# Substitutions in a minibinder against a HicB family antitoxin

The binder covers a surface of the HicB family antitoxin that runs from an acidic loop, across neighboring strands, to a helix bearing both hydrophobic and acidic side chains. The starting design is a helical minibinder of 72 residues.

Target sequence: MKKKDHYLKIVEWSEEDQCYVGSIPGWIGKCCHGDNEEDVYRQLCQILDEWIEIYENDNIPLPPGISGKKFSGKFQLRVDSDLHKALAIRAMQANESLNSFCSKILRKTILQTGHLKANNCIERD

Starting binder sequence: SAVRELKRRLLAEGVHAEQFLEQLDYAARRSSGAARREYREYQEELSAFIDELKRRGVSYKRREALAREFIQ

All structures and changes in binding described here come from computational prediction, with no laboratory measurement.

Initially, binder residues S59, Y60 and K61, around the start of helix 4, meet the target's E16 and D17 loop and the adjacent strands. Binder H16 and E18 also lie against the strands, while binder Q19, E22, Q23, Y26 and R30, on helix 2, face the target helix carrying W51 and D58. Each variant is made from the running best and compared with it, and all substitutions are in the binder.

## 1. K61->A

K61->A is predicted to diminish binding greatly. The lysine rests against target D17 and C19, and its backbone hydrogen bonds to D17. The alanine variant cannot be placed reliably, which suggests that the lysine's length, or its positive charge beside the acidic loop, matters.

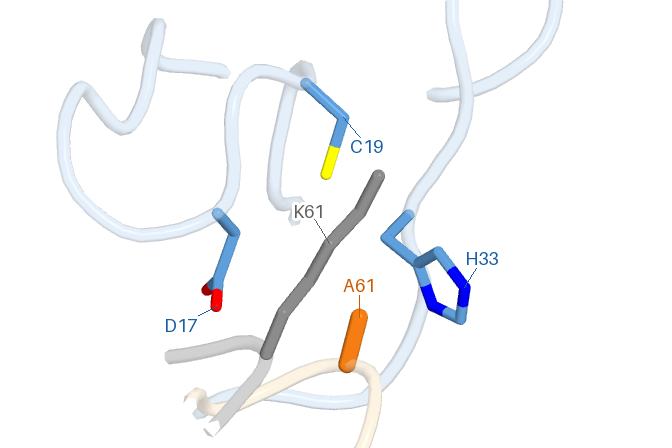
K61->A near target D17, C19 and H33, with the old side chain gray, the new one orange and target residues blue. Here and below, any dashes link polar atoms that lie close in one sampled model; the description keeps to bonds found in a majority of the models.

## 2. H16->L, Y26->N, K61->Y

With H16->L, Y26->N and K61->Y, the modelled interface deteriorates sharply. Binder H16 originally contacts target C31 and C32, while binder Y26 lies across target W51, I54, Y55 and I60 and hydrogen bonds to D58. Asparagine is probably too small to cover that patch, but the new pose is uncertain and the three effects cannot be separated.

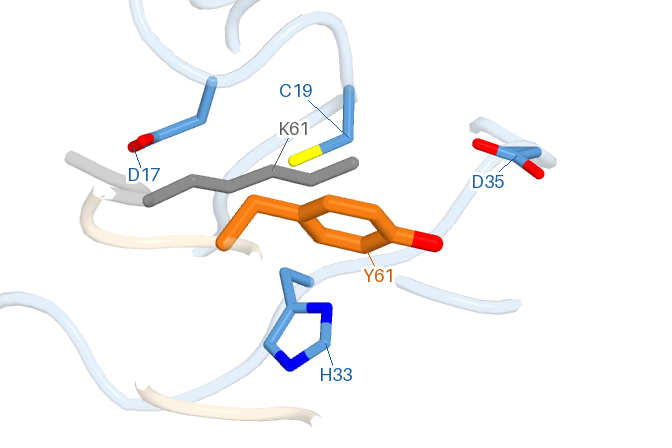
K61->Y with target D17, C19, H33 and D35.

## 3. Q23->V, R62->I, R63->V

The calculation strongly disfavors Q23->V, R62->I and R63->V together. Binder Q23 touches target W51, binder R62 grazes target D17, and binder R63 sits near the like charge of target K30. These modest contacts do not explain so large a loss, and the variant offers no dependable pose to inspect.

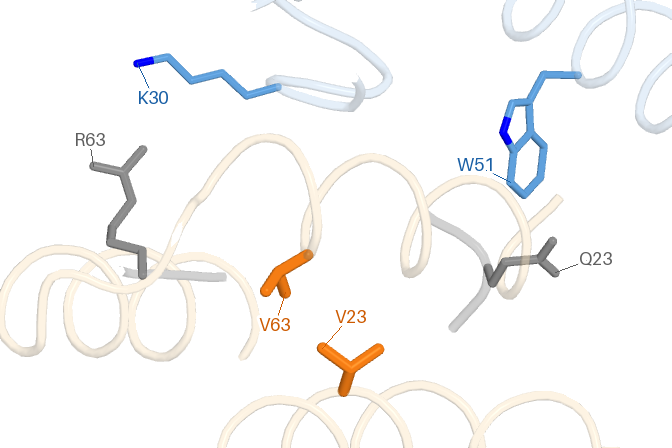
Q23->V and R63->V overlaid on the earlier pose, with target K30 and W51.

## 4. R29->A, R30->P, K61->A

The variant carrying R29->A, R30->P and K61->A is expected to be a weaker binder. Binder R29 only brushes the target, but R30 forms a salt bridge with target D58. Proline cannot supply that charge and may disturb helix 2. The placement is uncertain, and it is unclear why the loss is smaller than with K61->A alone.

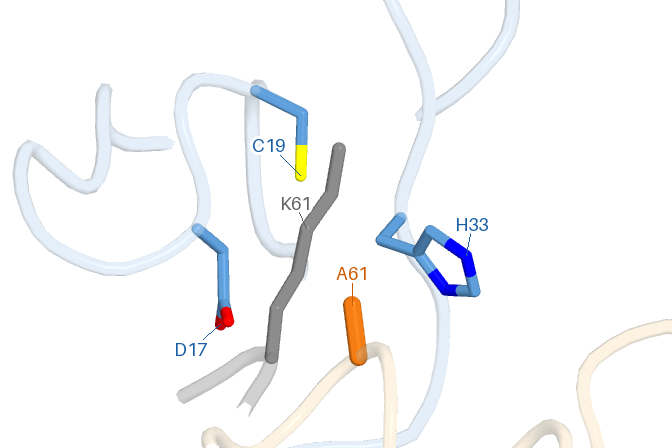
K61->A beside target D17, C19 and H33.

## 5. L11->A, E18->S, Y60->R

Combining L11->A, E18->S and Y60->R is predicted to diminish binding severely. Binder L11, in helix 1, has no lasting target contact, whereas E18 hydrogen bonds to the backbone of target K30. Binder Y60 nestles among target V21, K30 and H33, where arginine could suffer charge repulsion, although no reliable pose confirms this.

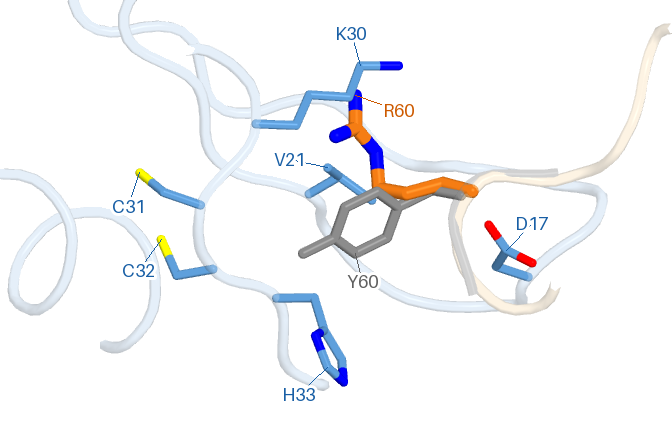
Y60->R overlaid on the earlier pose, near target V21, K30 and H33.

## 6. E18->D, E22->Y, K61->Y

E18->D, E22->Y and K61->Y are jointly disfavored by the calculation. They shorten the acidic side chain beside target K30, replace a glutamate that hydrogen bonds to target W27 and Y55, and remove the lysine beside target D17. The new contacts are unresolved, and any of these changes could contribute.

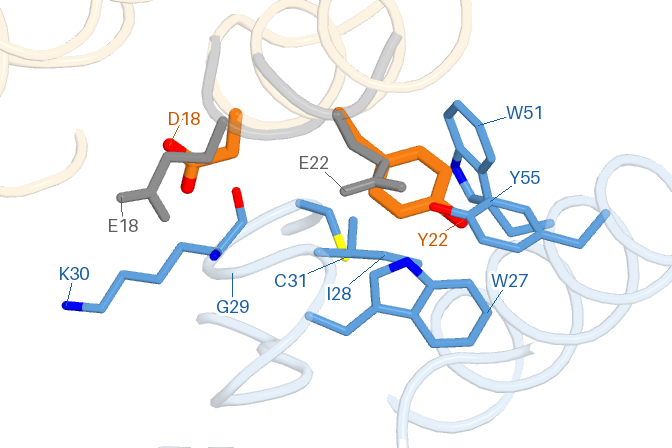
E22->Y and E18->D overlaid on the earlier pose, near target W27, K30, W51 and Y55.

## 7. K61->W

K61->W is expected to give a much weaker binder. No well-defined arrangement replaces the lysine's contacts with target D17 and C19. Since both alanine and tryptophan fare poorly as single substitutions, the site probably favors a flexible, positive side chain over bulk alone.

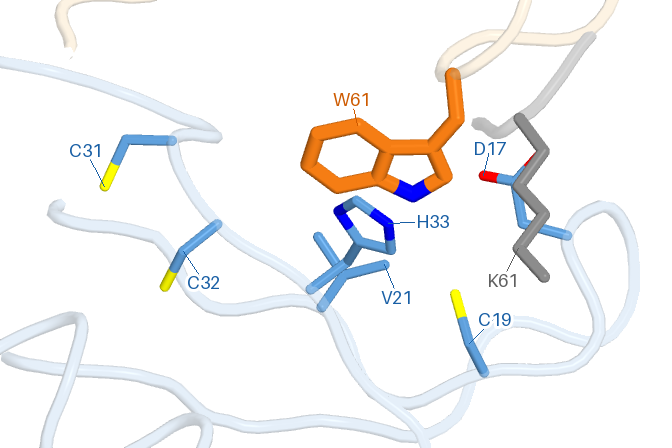
K61->W near target D17, C19, V21 and H33.

## 8. E22->D, Y60->R, K61->S

After E22->D, Y60->R and K61->S, the modelled interface deteriorates greatly. Binder Y60 and K61 both hold target D17 through backbone hydrogen bonds, and their side chains may keep that backbone in position. The pose is now uncertain, and shortening binder E22, beside target W27 and W51, could also play a part.

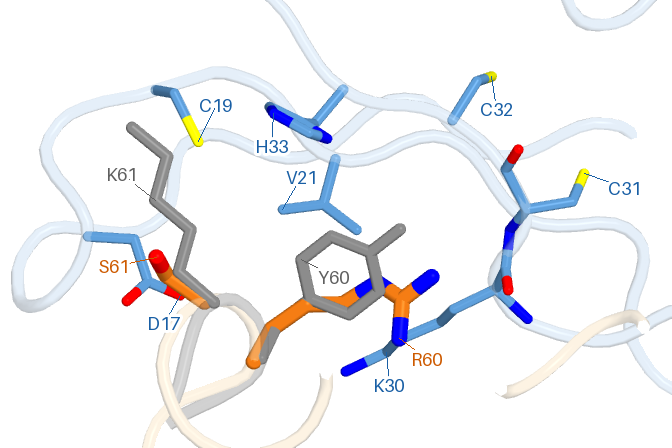
Y60->R and K61->S overlaid on the earlier pose, near target D17, C19, K30 and H33.

## 9. E18->S, R30->L, Y60->N

E18->S, R30->L and Y60->N are heavily disfavored as a set. They remove the glutamate beside target K30, the charge paired with target D58 and the ring against target V21 and H33. With both ends of the interface altered and no trustworthy placement, the loss cannot be traced to one position.

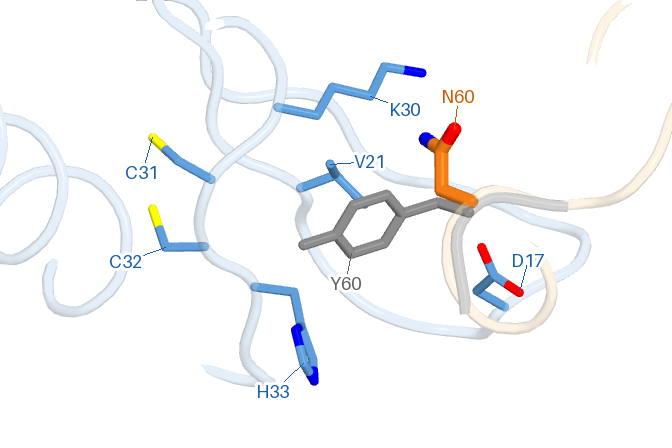
Y60->N overlaid on the earlier pose, near target V21, K30 and H33.

## 10. S59->H

S59->H is predicted to diminish binding. The serine, in the loop before helix 4, tucks against target E16 and hydrogen bonds to target D17. Histidine's position is unresolved, but its ring may be too large to reproduce the close approach of a small hydroxyl group.

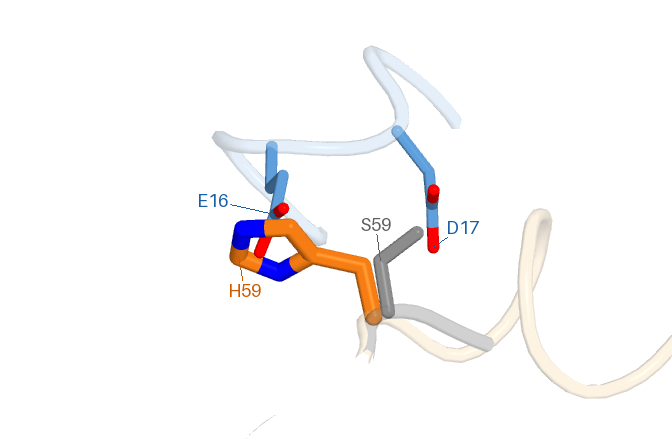
S59->H overlaid on the earlier pose, with target E16 and D17.

## 11. R29->S, S59->R, R62->H

R29->S, S59->R and R62->H yield what is expected to be a weaker binder. Binder R29 and R62 make only glancing contacts, so losing the serine's hydrogen bond to target D17 is a plausible cause. That remains an inference, since the substitutions come together and the new pose is unreliable.

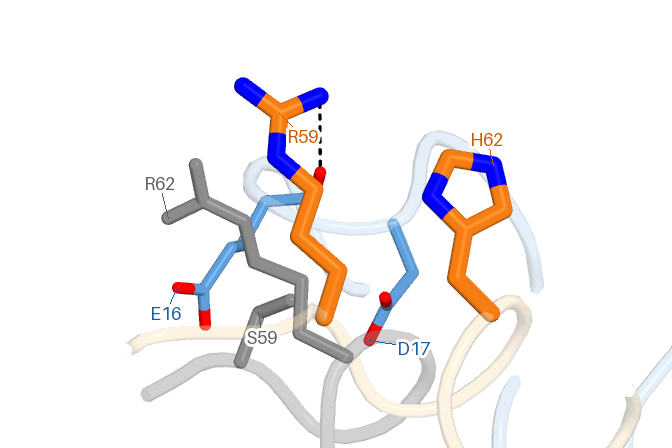
S59->R and R62->H beside target E16 and D17.

## 12. E18->N, R30->M, Y60->R

With E18->N, R30->M and Y60->R, predicted binding diminishes steeply. The charges facing target K30 and D58 are neutralized, and arginine again replaces the ring on the target strands. The model finds no settled pose, as with the earlier combinations that replace binder Y60.

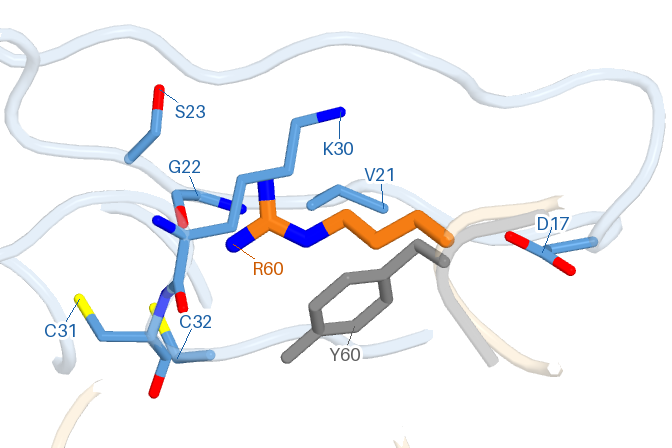
Y60->R overlaid on the earlier pose, near target D17, V21, K30 and C31.

## 13. Q19->W, E22->Y, Q23->L

Q19->W, E22->Y and Q23->L leave predicted binding essentially unchanged. Both new rings lean on target W51 without the former hydrogen bonds, and binder L23 makes no persistent contact. The pose shifts, so that binder E18 leaves target G29 and K30, while binder Y60 gains contact with target C31 and a hydrogen bond to the C32 backbone. Gains and losses may cancel, and the substitutions are not retained.

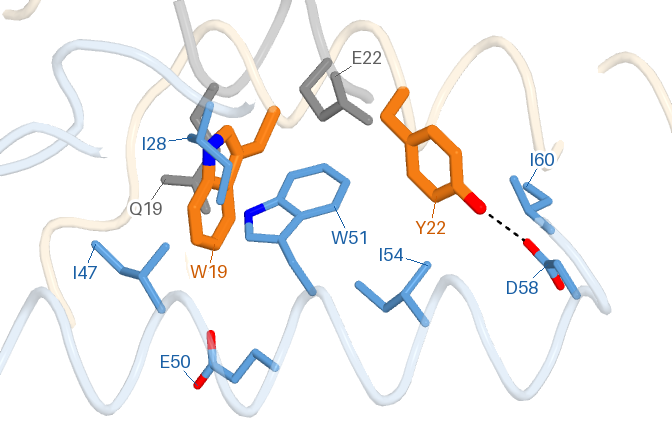
Q19->W and E22->Y near target I28, I47, W51 and I54.

## 14. H16->F

H16->F is disfavored by the calculation. This loop histidine touches target C31 and C32 and hydrogen bonds to the C31 backbone. Phenylalanine keeps a bulky ring without the polar atoms, which may suit an exposed backbone poorly, though its placement is uncertain.

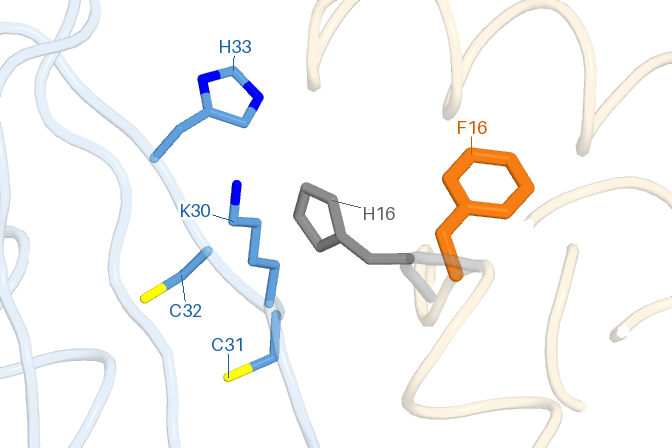
H16->F with target K30, C31, C32 and H33.

## 15. Q19->Y, Y26->F, Y60->V

Q19->Y, Y26->F and Y60->V are expected to make a far weaker binder. They remove the groups that hydrogen bond to target W51 and D58, along with the ring on the target strands. No dependable pose shows which loss matters most. The starting design is still the running best.

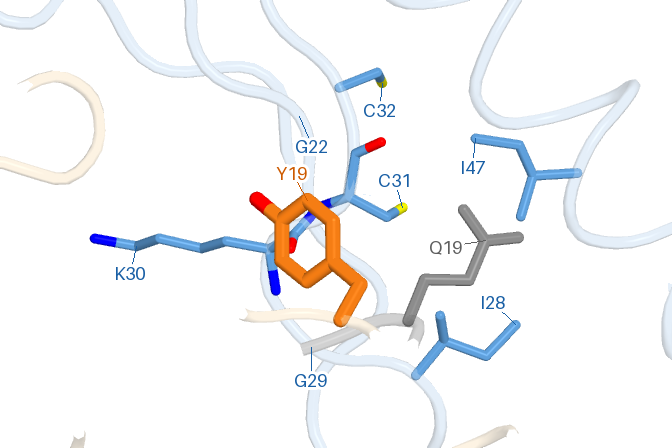
Q19->Y overlaid on the earlier pose, near target I28, C31 and I47.

## 16. H16->P, Y42->F, I71->A

With H16->P, Y42->F and I71->A, the modelled interface improves greatly. Proline still touches target C31 but gives up the histidine's hydrogen bond and its contact with C32. Binder positions 42 and 71, in helices 3 and 4, have no stable target contact before or after.

The contacts therefore do not explain the gain. Proline may stiffen the loop, or the other substitutions may adjust the fold, but none is tested alone. All three are carried forward in the new running best.

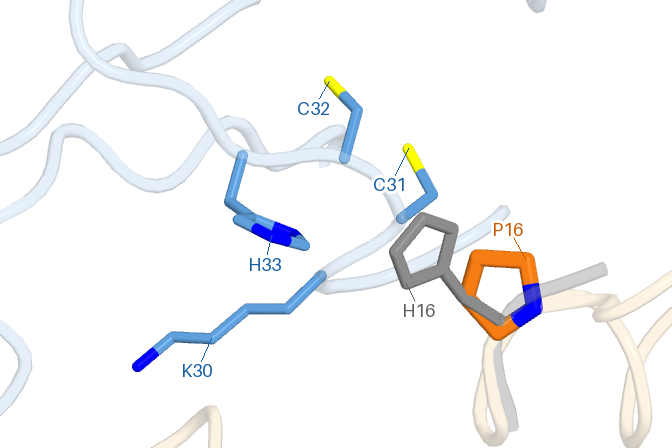
H16->P with target K30, C31, C32 and H33.

## 17. E22->D, R29->N, Y60->E

Adding E22->D, R29->N and Y60->E is predicted to diminish binding drastically. Binder E22 hydrogen bonds to target W27 and Y55, and binder R29 skims target I60. Glutamate at binder position 60 removes the aromatic contacts and could repel target D17, although the pose is unresolved and the effects are confounded. The running best is unchanged.

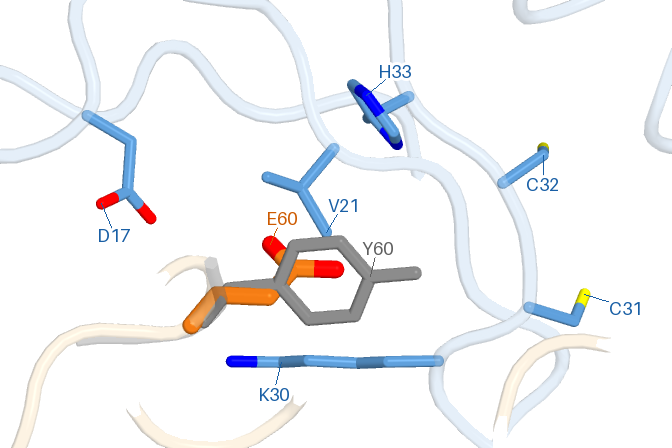
Y60->E overlaid on the earlier pose, near target D17, V21, K30 and H33.

## 18. E22->P

E22->P is predicted to boost binding and is retained. Proline stays against target W51 while giving up the hydrogen bonds to target W27 and Y55. Elsewhere, binder Q19 reaches target I47, binder R29 forms a salt bridge with target D58, and binder Y60 hydrogen bonds to the backbone of target C31. Binder P16 loses contact with target C31, and binder E18 loses its contact with target G29 and its bond to the K30 backbone. The compact, nonpolar ring may let helix 2 sit more favorably against the target helix.

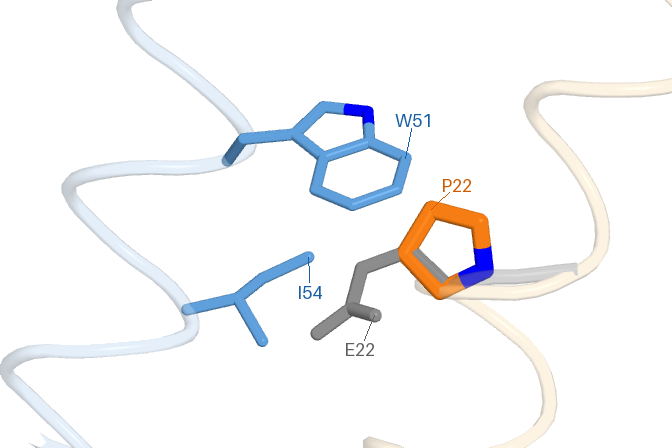
E22->P with the old binder overlaid on the new pose, beside target W51 and I54.

## The final design and what the target favors

The overall best is variant 18, which carries H16->P, E22->P, Y42->F and I71->A. Its interface is modelled with confidence, and it is expected to be a much stronger binder than the starting design.

Final binder sequence: SAVRELKRRLLAEGVPAEQFLPQLDYAARRSSGAARREYREFQEELSAFIDELKRRGVSYKRREALAREFAQ

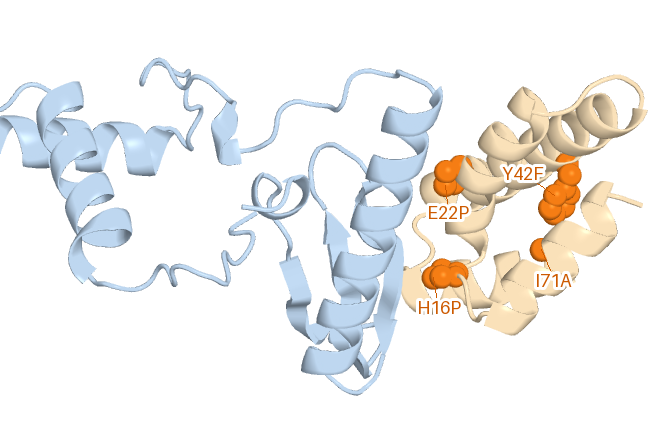
The final complex, with the target pale blue, the binder pale orange and side chains that differ from the start as orange spheres.

At the target's acidic loop and strands, the predictions favor a small hydrogen-bonding residue, an aromatic residue and a flexible positive residue in succession. Binder S59, Y60 and K61 fill these roles and all hydrogen bond to target D17, with Y60 also covering target V21 and K30 through H33. Single substitutions support keeping S59 and K61, whereas the case for Y60 rests on its contacts and on combined substitutions.

Along the target helix, the favored design sets compact prolines at binder positions 16 and 22 against target I47 and W51, respectively, and the amide of binder Q19 hydrogen bonds to W51. Binder Y26 covers target I54 and hydrogen bonds to N57, while binder R29 and R30 pair with target D58.

The predictions argue against phenylalanine at binder position 16, larger residues at 59, nonaromatic residues at 60 and loss of the lysine at 61. Extra hydrophobic bulk around target W51 brings no computed gain, and the original hydrogen bonds at binder positions 16 and 22 appear dispensable when proline takes their place.